The target is a bacterial HicB family antitoxin from a type II toxin-antitoxin system, possibly a single domain of it. Its site spans strands, loops and a helical face, mixing hydrophobic and acidic side chains.

Target sequence: MRYKYTAKYTKIPSGYMGQIIEWQEVITEGKSLRECRFLLEDALNEMILAYQQQGKTIPLNDEDIIETLSIEVA

Starting antibody Fv: VH: DVQLVESGGGLVQPGGSRKLSCAASGFTSSGKHMHWVRQAPEMGLEWVAYISYDGSDKYYGDTVKGRFTISRDNPKNTLFLQMTSLRSEDTAMYYCARNYSVSVGRFGLMGYWGQGTSVTVSS VL: NIMLTQSPSSLAVSAGERVTMSCKSTQSLFNKDFNLNLLAWYQQKPGQSPKLLIYWASFQASGVPDRFTGSGSGTDFTLTINSVQPEDLAVYYCHQSYDLHTFGGGTKLEIK

HC and LC mark the antibody's heavy and light chains, each numbered sequentially; residues without a chain label belong to the target. All structures and binding effects are computed, and none has been tested experimentally. Each variant is made from, and compared with, the best design so far.

## Variant 1

HC Asp57 forms a salt bridge with Lys31, and LC Tyr55 rests against Glu25. What does HC D57L/LC Y55W do?

Result: Predicted binding is reduced. LC Trp55 adds contact with Met47, but this probably cannot repay the lost salt bridge.

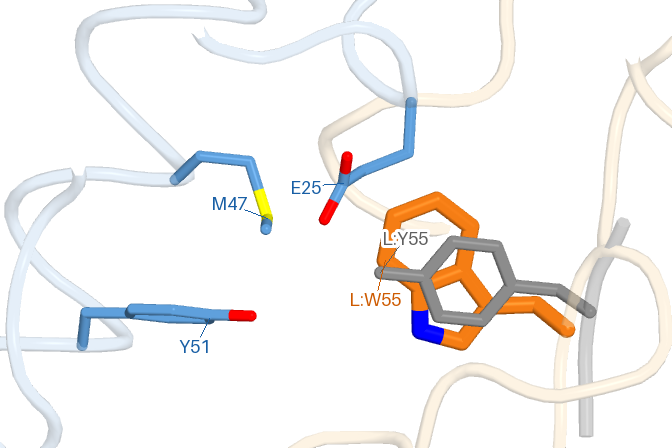
LC Y55W near Glu25, Met47 and Tyr51, with the old side chain gray, the new one orange and target residues blue. These views use one predicted model apiece and draw its polar contacts as dashes; the text counts only contacts that most of the models share.

## Variant 2

HC Val104, in CDR-H3, touches Ile27 and Thr28, while LC Ser62 hydrogen-bonds to Gln54. How does HC V104H/LC S62P fare?

Result: It is predicted to bind better and is carried forward. HC His104 pairs its backbone with Ile27 and Glu29, hydrogen-bonds to Asp42 and touches Thr28, Leu39 and Ala43. LC Pro62 meets Tyr51. Either new link to the helical face may contribute.

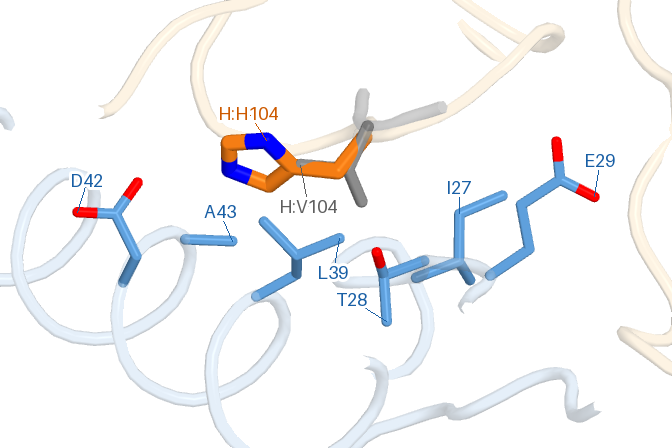
HC V104H among Ile27, Glu29, Leu39 and Asp42.

## Variant 3

HC Arg106 forms a salt bridge with Glu29, and LC Pro62 touches Tyr51. What follows from HC R106H/LC P62V?

Result: This is a predicted gain, and both substitutions are kept. HC His106 lies against Glu29 and hydrogen-bonds to it, while LC Val62 covers Ala50, Tyr51 and Gln54. Broader packing may outweigh the lost charge pair.

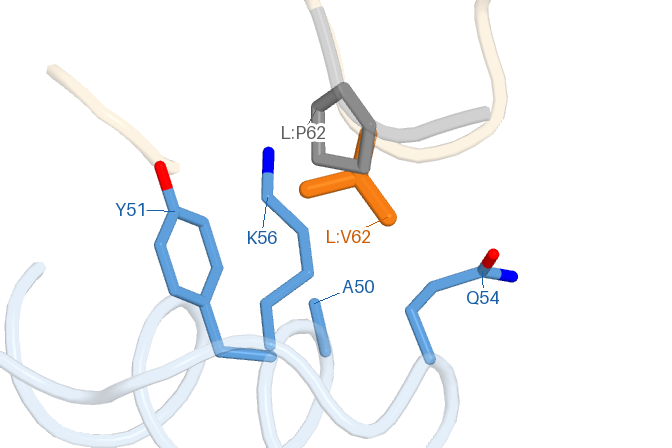
LC P62V beside Ala50, Tyr51 and Gln54.

## Variant 4

HC Phe107 lies along Ile27, Thr28 and Glu29, and LC Phe59 covers Gln24 and Glu25. Does HC F107Y/LC F59K help or hurt?

Result: It is inferior by the score. Neither new residue holds a lasting contact, and CDR-H3 loses its backbone pairing with Ile27, suggesting a shifted pose.

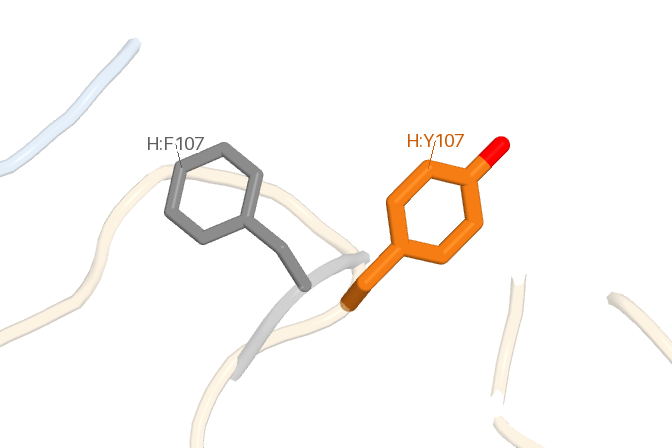
HC F107Y, with the old binder overlaid on the new pose and no target residue near enough to draw.

## Variant 5

HC Tyr100 touches Met47, while LC Leu36 meets Gln24 and Ile27. How does HC Y100A/LC L36F compare?

Result: It comes out behind in the prediction. LC Phe36 retains only Ile27, and HC Ala100 seems too short to shield the hydrophobic Met47.

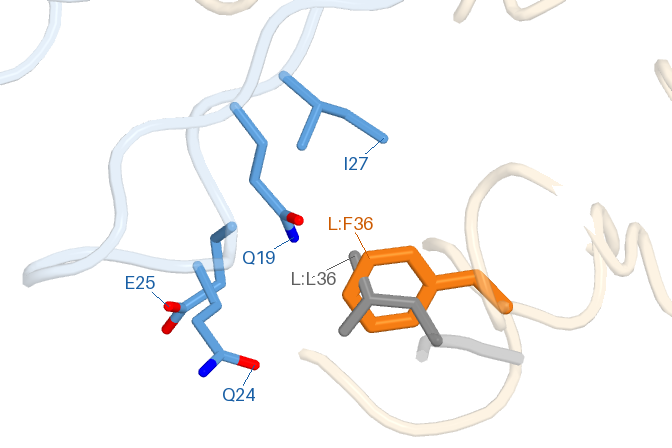
LC L36F near Gln24 and Ile27.

## Variant 6

HC Ser101 touches Glu46; HC Val102 contacts Glu25, Val26 and Met47 and pairs with Ile27's backbone. What does HC S101P/V102T do?

Result: Predicted binding is improved, and both substitutions are kept. HC Pro101 adds Met47, while HC Thr102 preserves valine's contacts. Proline may also stiffen the loop, though neither change is tested alone.

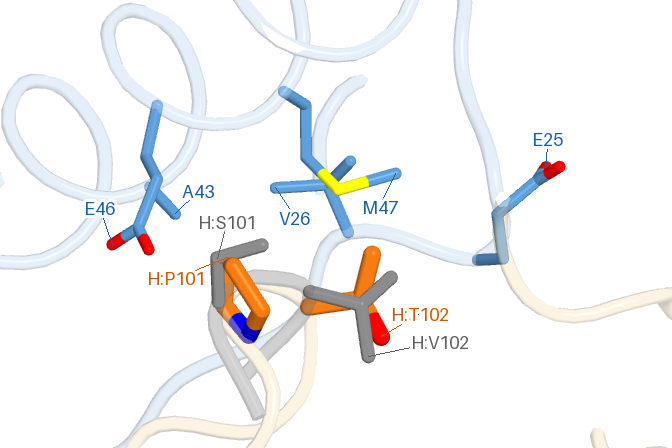
HC S101P/V102T beside Glu25, Val26, Glu46 and Met47.

## Variant 7

In CDR-L1, LC Asn31 grazes Met17 and LC Asp33 rests on it. What happens with LC N31I/D33I?

Result: The predicted loss is large. LC Ile31 makes no stable contact, LC Ile33 only brushes Ile12 and Met17, and CDR-H3 loses backbone pairing with Ile27. The polar originals may support the loop's shape.

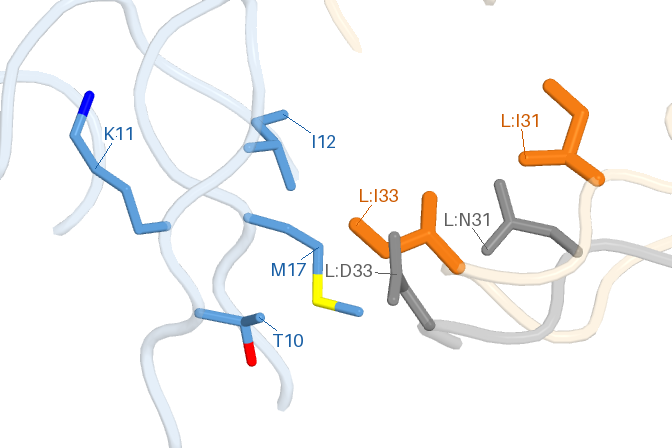
LC N31I/D33I near Ile12 and Met17.

## Variant 8

HC His104 links the Ile27–Glu29 strand to Leu39, Asp42 and Ala43, and LC Leu36 touches Ile27. How does HC H104W/LC L36T fare?

Result: It is predicted to bind worse. HC Trp104 touches only the strand, and LC Thr36 loses Ile27. Tryptophan may be too bulky, or threonine too short.

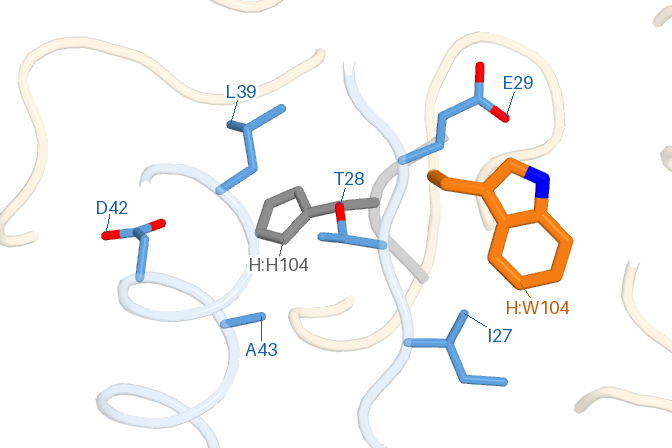
HC H104W with Ile27, Thr28, Glu29 and Asp42.

## Variant 9

LC Phe34 contacts Met17, Gln19 and Ile27, while framework residue LC Tyr55 meets Glu25. What does LC F34H/Y55T change?

Result: Predicted binding is reduced. LC His34 keeps the same partners, but LC Thr55 hardly reaches Glu25. Smaller, more polar side chains probably cover these surfaces less well.

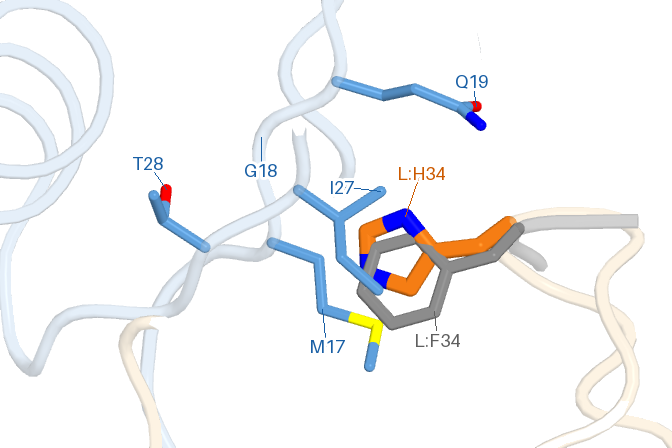
LC F34H beside Met17, Gln19 and Ile27.

## Variant 10

HC Tyr53 hydrogen-bonds to Glu35 and leans on Leu39, while HC Ser103 skims Ile27. Does HC Y53R/S103R help or hurt?

Result: It comes out behind in the prediction. HC Arg53 touches Phe38 instead, and HC Arg103 pairs with Ile27's backbone. Neither forms a salt bridge, so the added charges may go uncompensated.

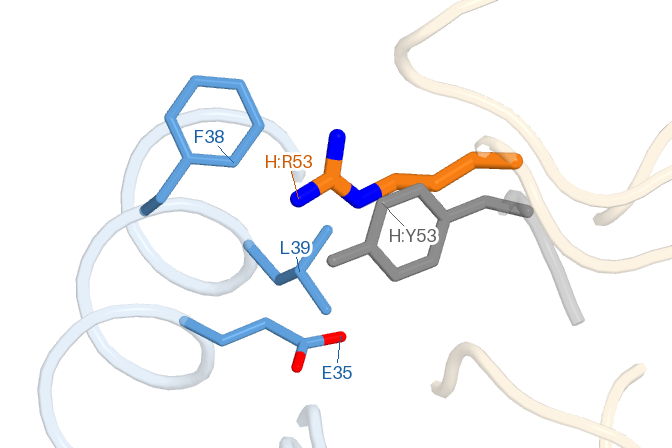
HC Y53R near Glu35, Phe38 and Leu39.

## Variant 11

LC Leu38 lightly touches Ile27, and LC Tyr55 lies against Glu25. What follows from LC L38P/Y55D?

Result: The variant is inferior by the score. Both positions lose contact. Glu25 may repel the aspartate, and proline may distort CDR-L1.

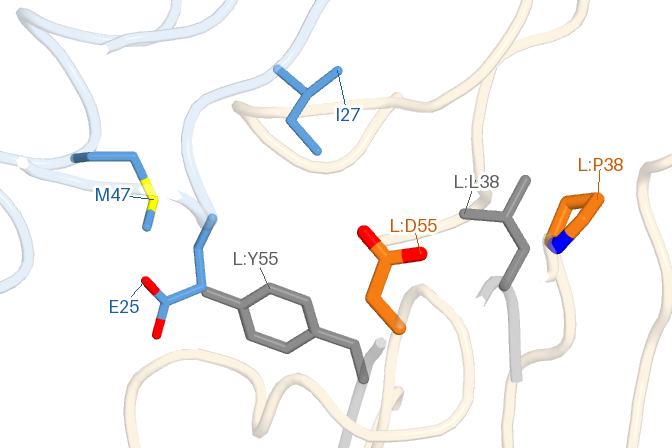
LC L38P/Y55D with Glu25, Ile27 and Met47.

## Variant 12

LC Phe34 sits against Met17, Gln19 and Ile27, and LC Phe59 against Gln24 and Glu25. How does LC F34W/F59K compare?

Result: It brings a predicted loss. LC Trp34 gains Ile12 and Glu29 but gives up a backbone hydrogen bond to Gln19. LC Lys59 keeps only Glu25, without a salt bridge. Either phenylalanine may simply fit better.

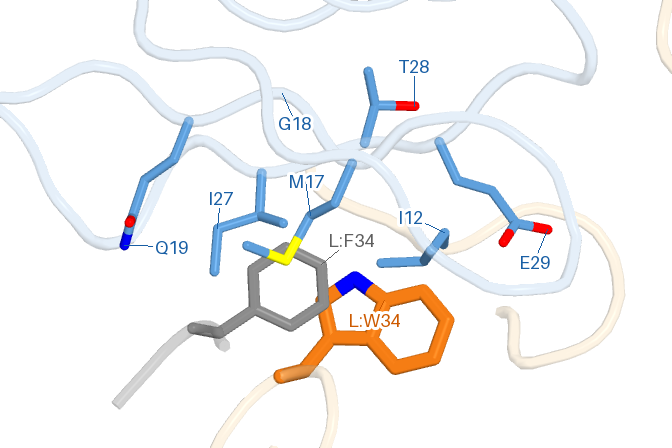
LC F34W among Ile12, Met17, Gln19, Ile27 and Glu29.

## Variant 13

HC Lys32 forms salt bridges with Asp42 and Glu46, and LC Phe59 covers Gln24 and Glu25. What does HC K32N/LC F59H do?

Result: It is predicted to bind worse. HC Asn32 loses both acids, and LC His59 retains only Glu25. HC Ser29 now hydrogen-bonds to the two helical acids, probably a poor replacement for a positive charge.

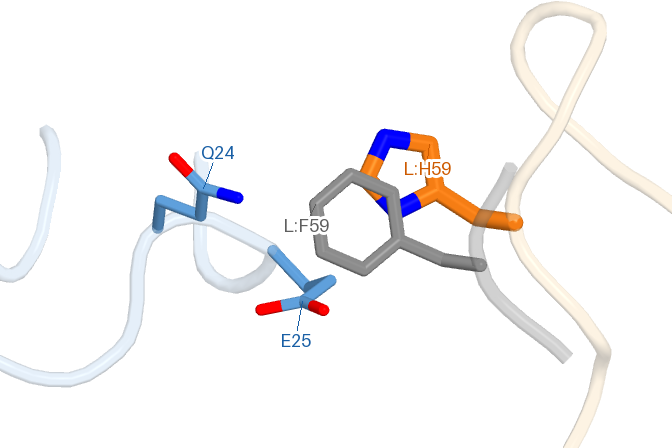
LC F59H beside Gln24 and Glu25.

## Variant 14

HC Arg98 pairs its charge with Glu46, and HC Phe107 lines the Ile27–Glu29 strand. What happens with HC R98K/F107Y?

Result: Predicted binding is reduced. The salt bridge survives and HC Tyr107 adds hydrogen bonds to the strand's backbone, although HC His106 loses its packing against Glu29. The contacts offer no clear explanation.

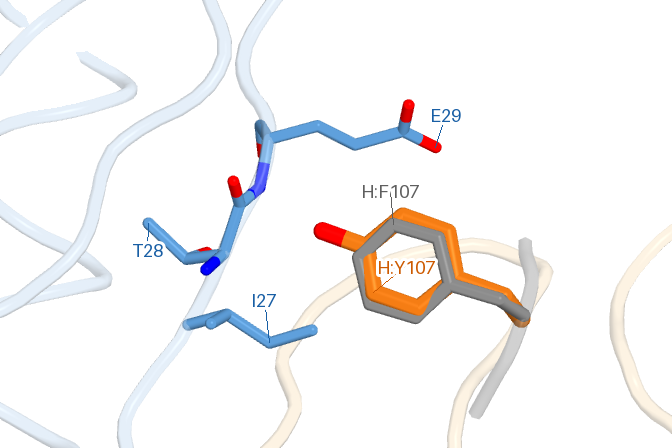
HC F107Y along Ile27, Thr28 and Glu29.

## Variant 15

HC Asp57 forms a salt bridge with Lys31, and HC His104 bonds to the strand and Asp42. How does HC D57W/H104N fare?

Result: Predicted binding is essentially unchanged, and the substitutions are not kept. HC Asn104 preserves the strand pairing and bonds to Leu39's backbone. HC Trp57 rests on Lys31 while HC Asp54 takes over the salt bridge, which plausibly compensates.

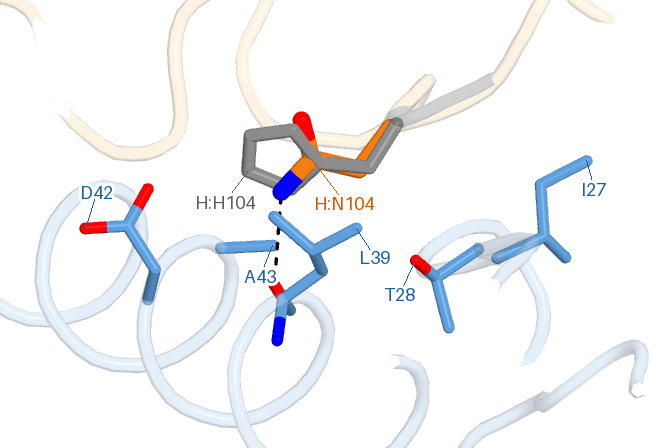
HC H104N near Ile27, Thr28, Leu39 and Asp42.

## Variant 16

HC His104 spans strand and helix, while HC Phe107 contacts Ile27, Thr28 and Glu29. What does HC H104L/F107R do?

Result: It is about level by the score, so the best design so far stands. HC Leu104 touches only Ile27, and HC Arg107 has no lasting partner. The contacts do not explain why this costs so little.

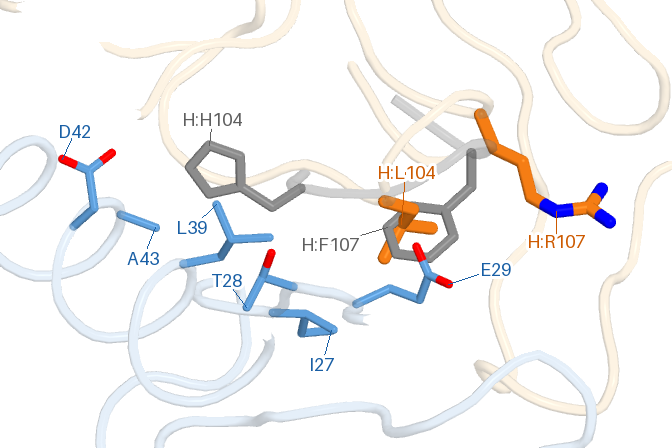
HC H104L/F107R with Ile27, Thr28, Glu29 and Asp42.

## The design and its interface

The overall best is variant 6, carrying HC S101P/V102T/V104H/R106H and LC S62V. It is predicted to bind far better than the start, and its interface is modeled with confidence.

Final sequence: VH: DVQLVESGGGLVQPGGSRKLSCAASGFTSSGKHMHWVRQAPEMGLEWVAYISYDGSDKYYGDTVKGRFTISRDNPKNTLFLQMTSLRSEDTAMYYCARNYPTSHGHFGLMGYWGQGTSVTVSS VL: NIMLTQSPSSLAVSAGERVTMSCKSTQSLFNKDFNLNLLAWYQQKPGQSPKLLIYWASFQAVGVPDRFTGSGSGTDFTLTINSVQPEDLAVYYCHQSYDLHTFGGGTKLEIK

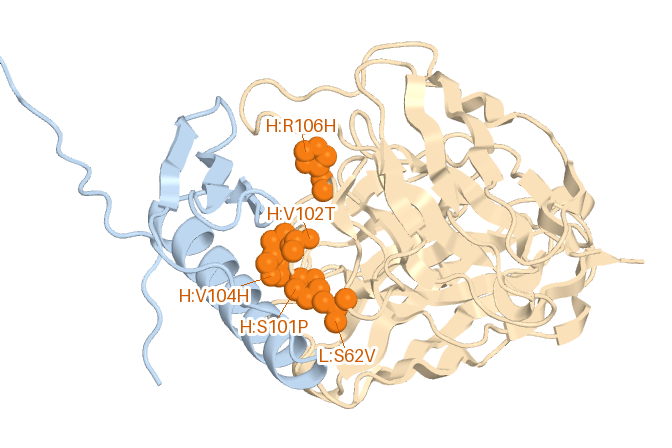
The final complex, with the target pale blue, the binder pale orange and side chains that differ from the start as orange spheres.

The predictions favor a CDR-H3 that runs along the Ile27–Glu29 strand, with HC His106 at Glu29 and HC Tyr100, HC Pro101 and HC Thr102 around Met47. Histidine or asparagine at HC 104 links strand to helix, although the level result with leucine suggests that this link is dispensable. They also favor complementary charges: HC Lys32 and HC Arg98 facing the Asp42/Glu46 patch, and an aspartate near Lys31.

On the light chain, the favored pattern is phenylalanine at LC 34 and leucine at LC 36 over Ile27, the original aromatics at LC 55, 56 and 59 around Glu25, and valine at LC 62 against the helix.

Because substitutions come in pairs, individual preferences remain inferences. The predictions argue against shrinking the contacting aromatics, removing the charge at HC 32, placing tyrosine at HC 107 and, most strongly, replacing the polar pair at LC 31 and 33 with isoleucines.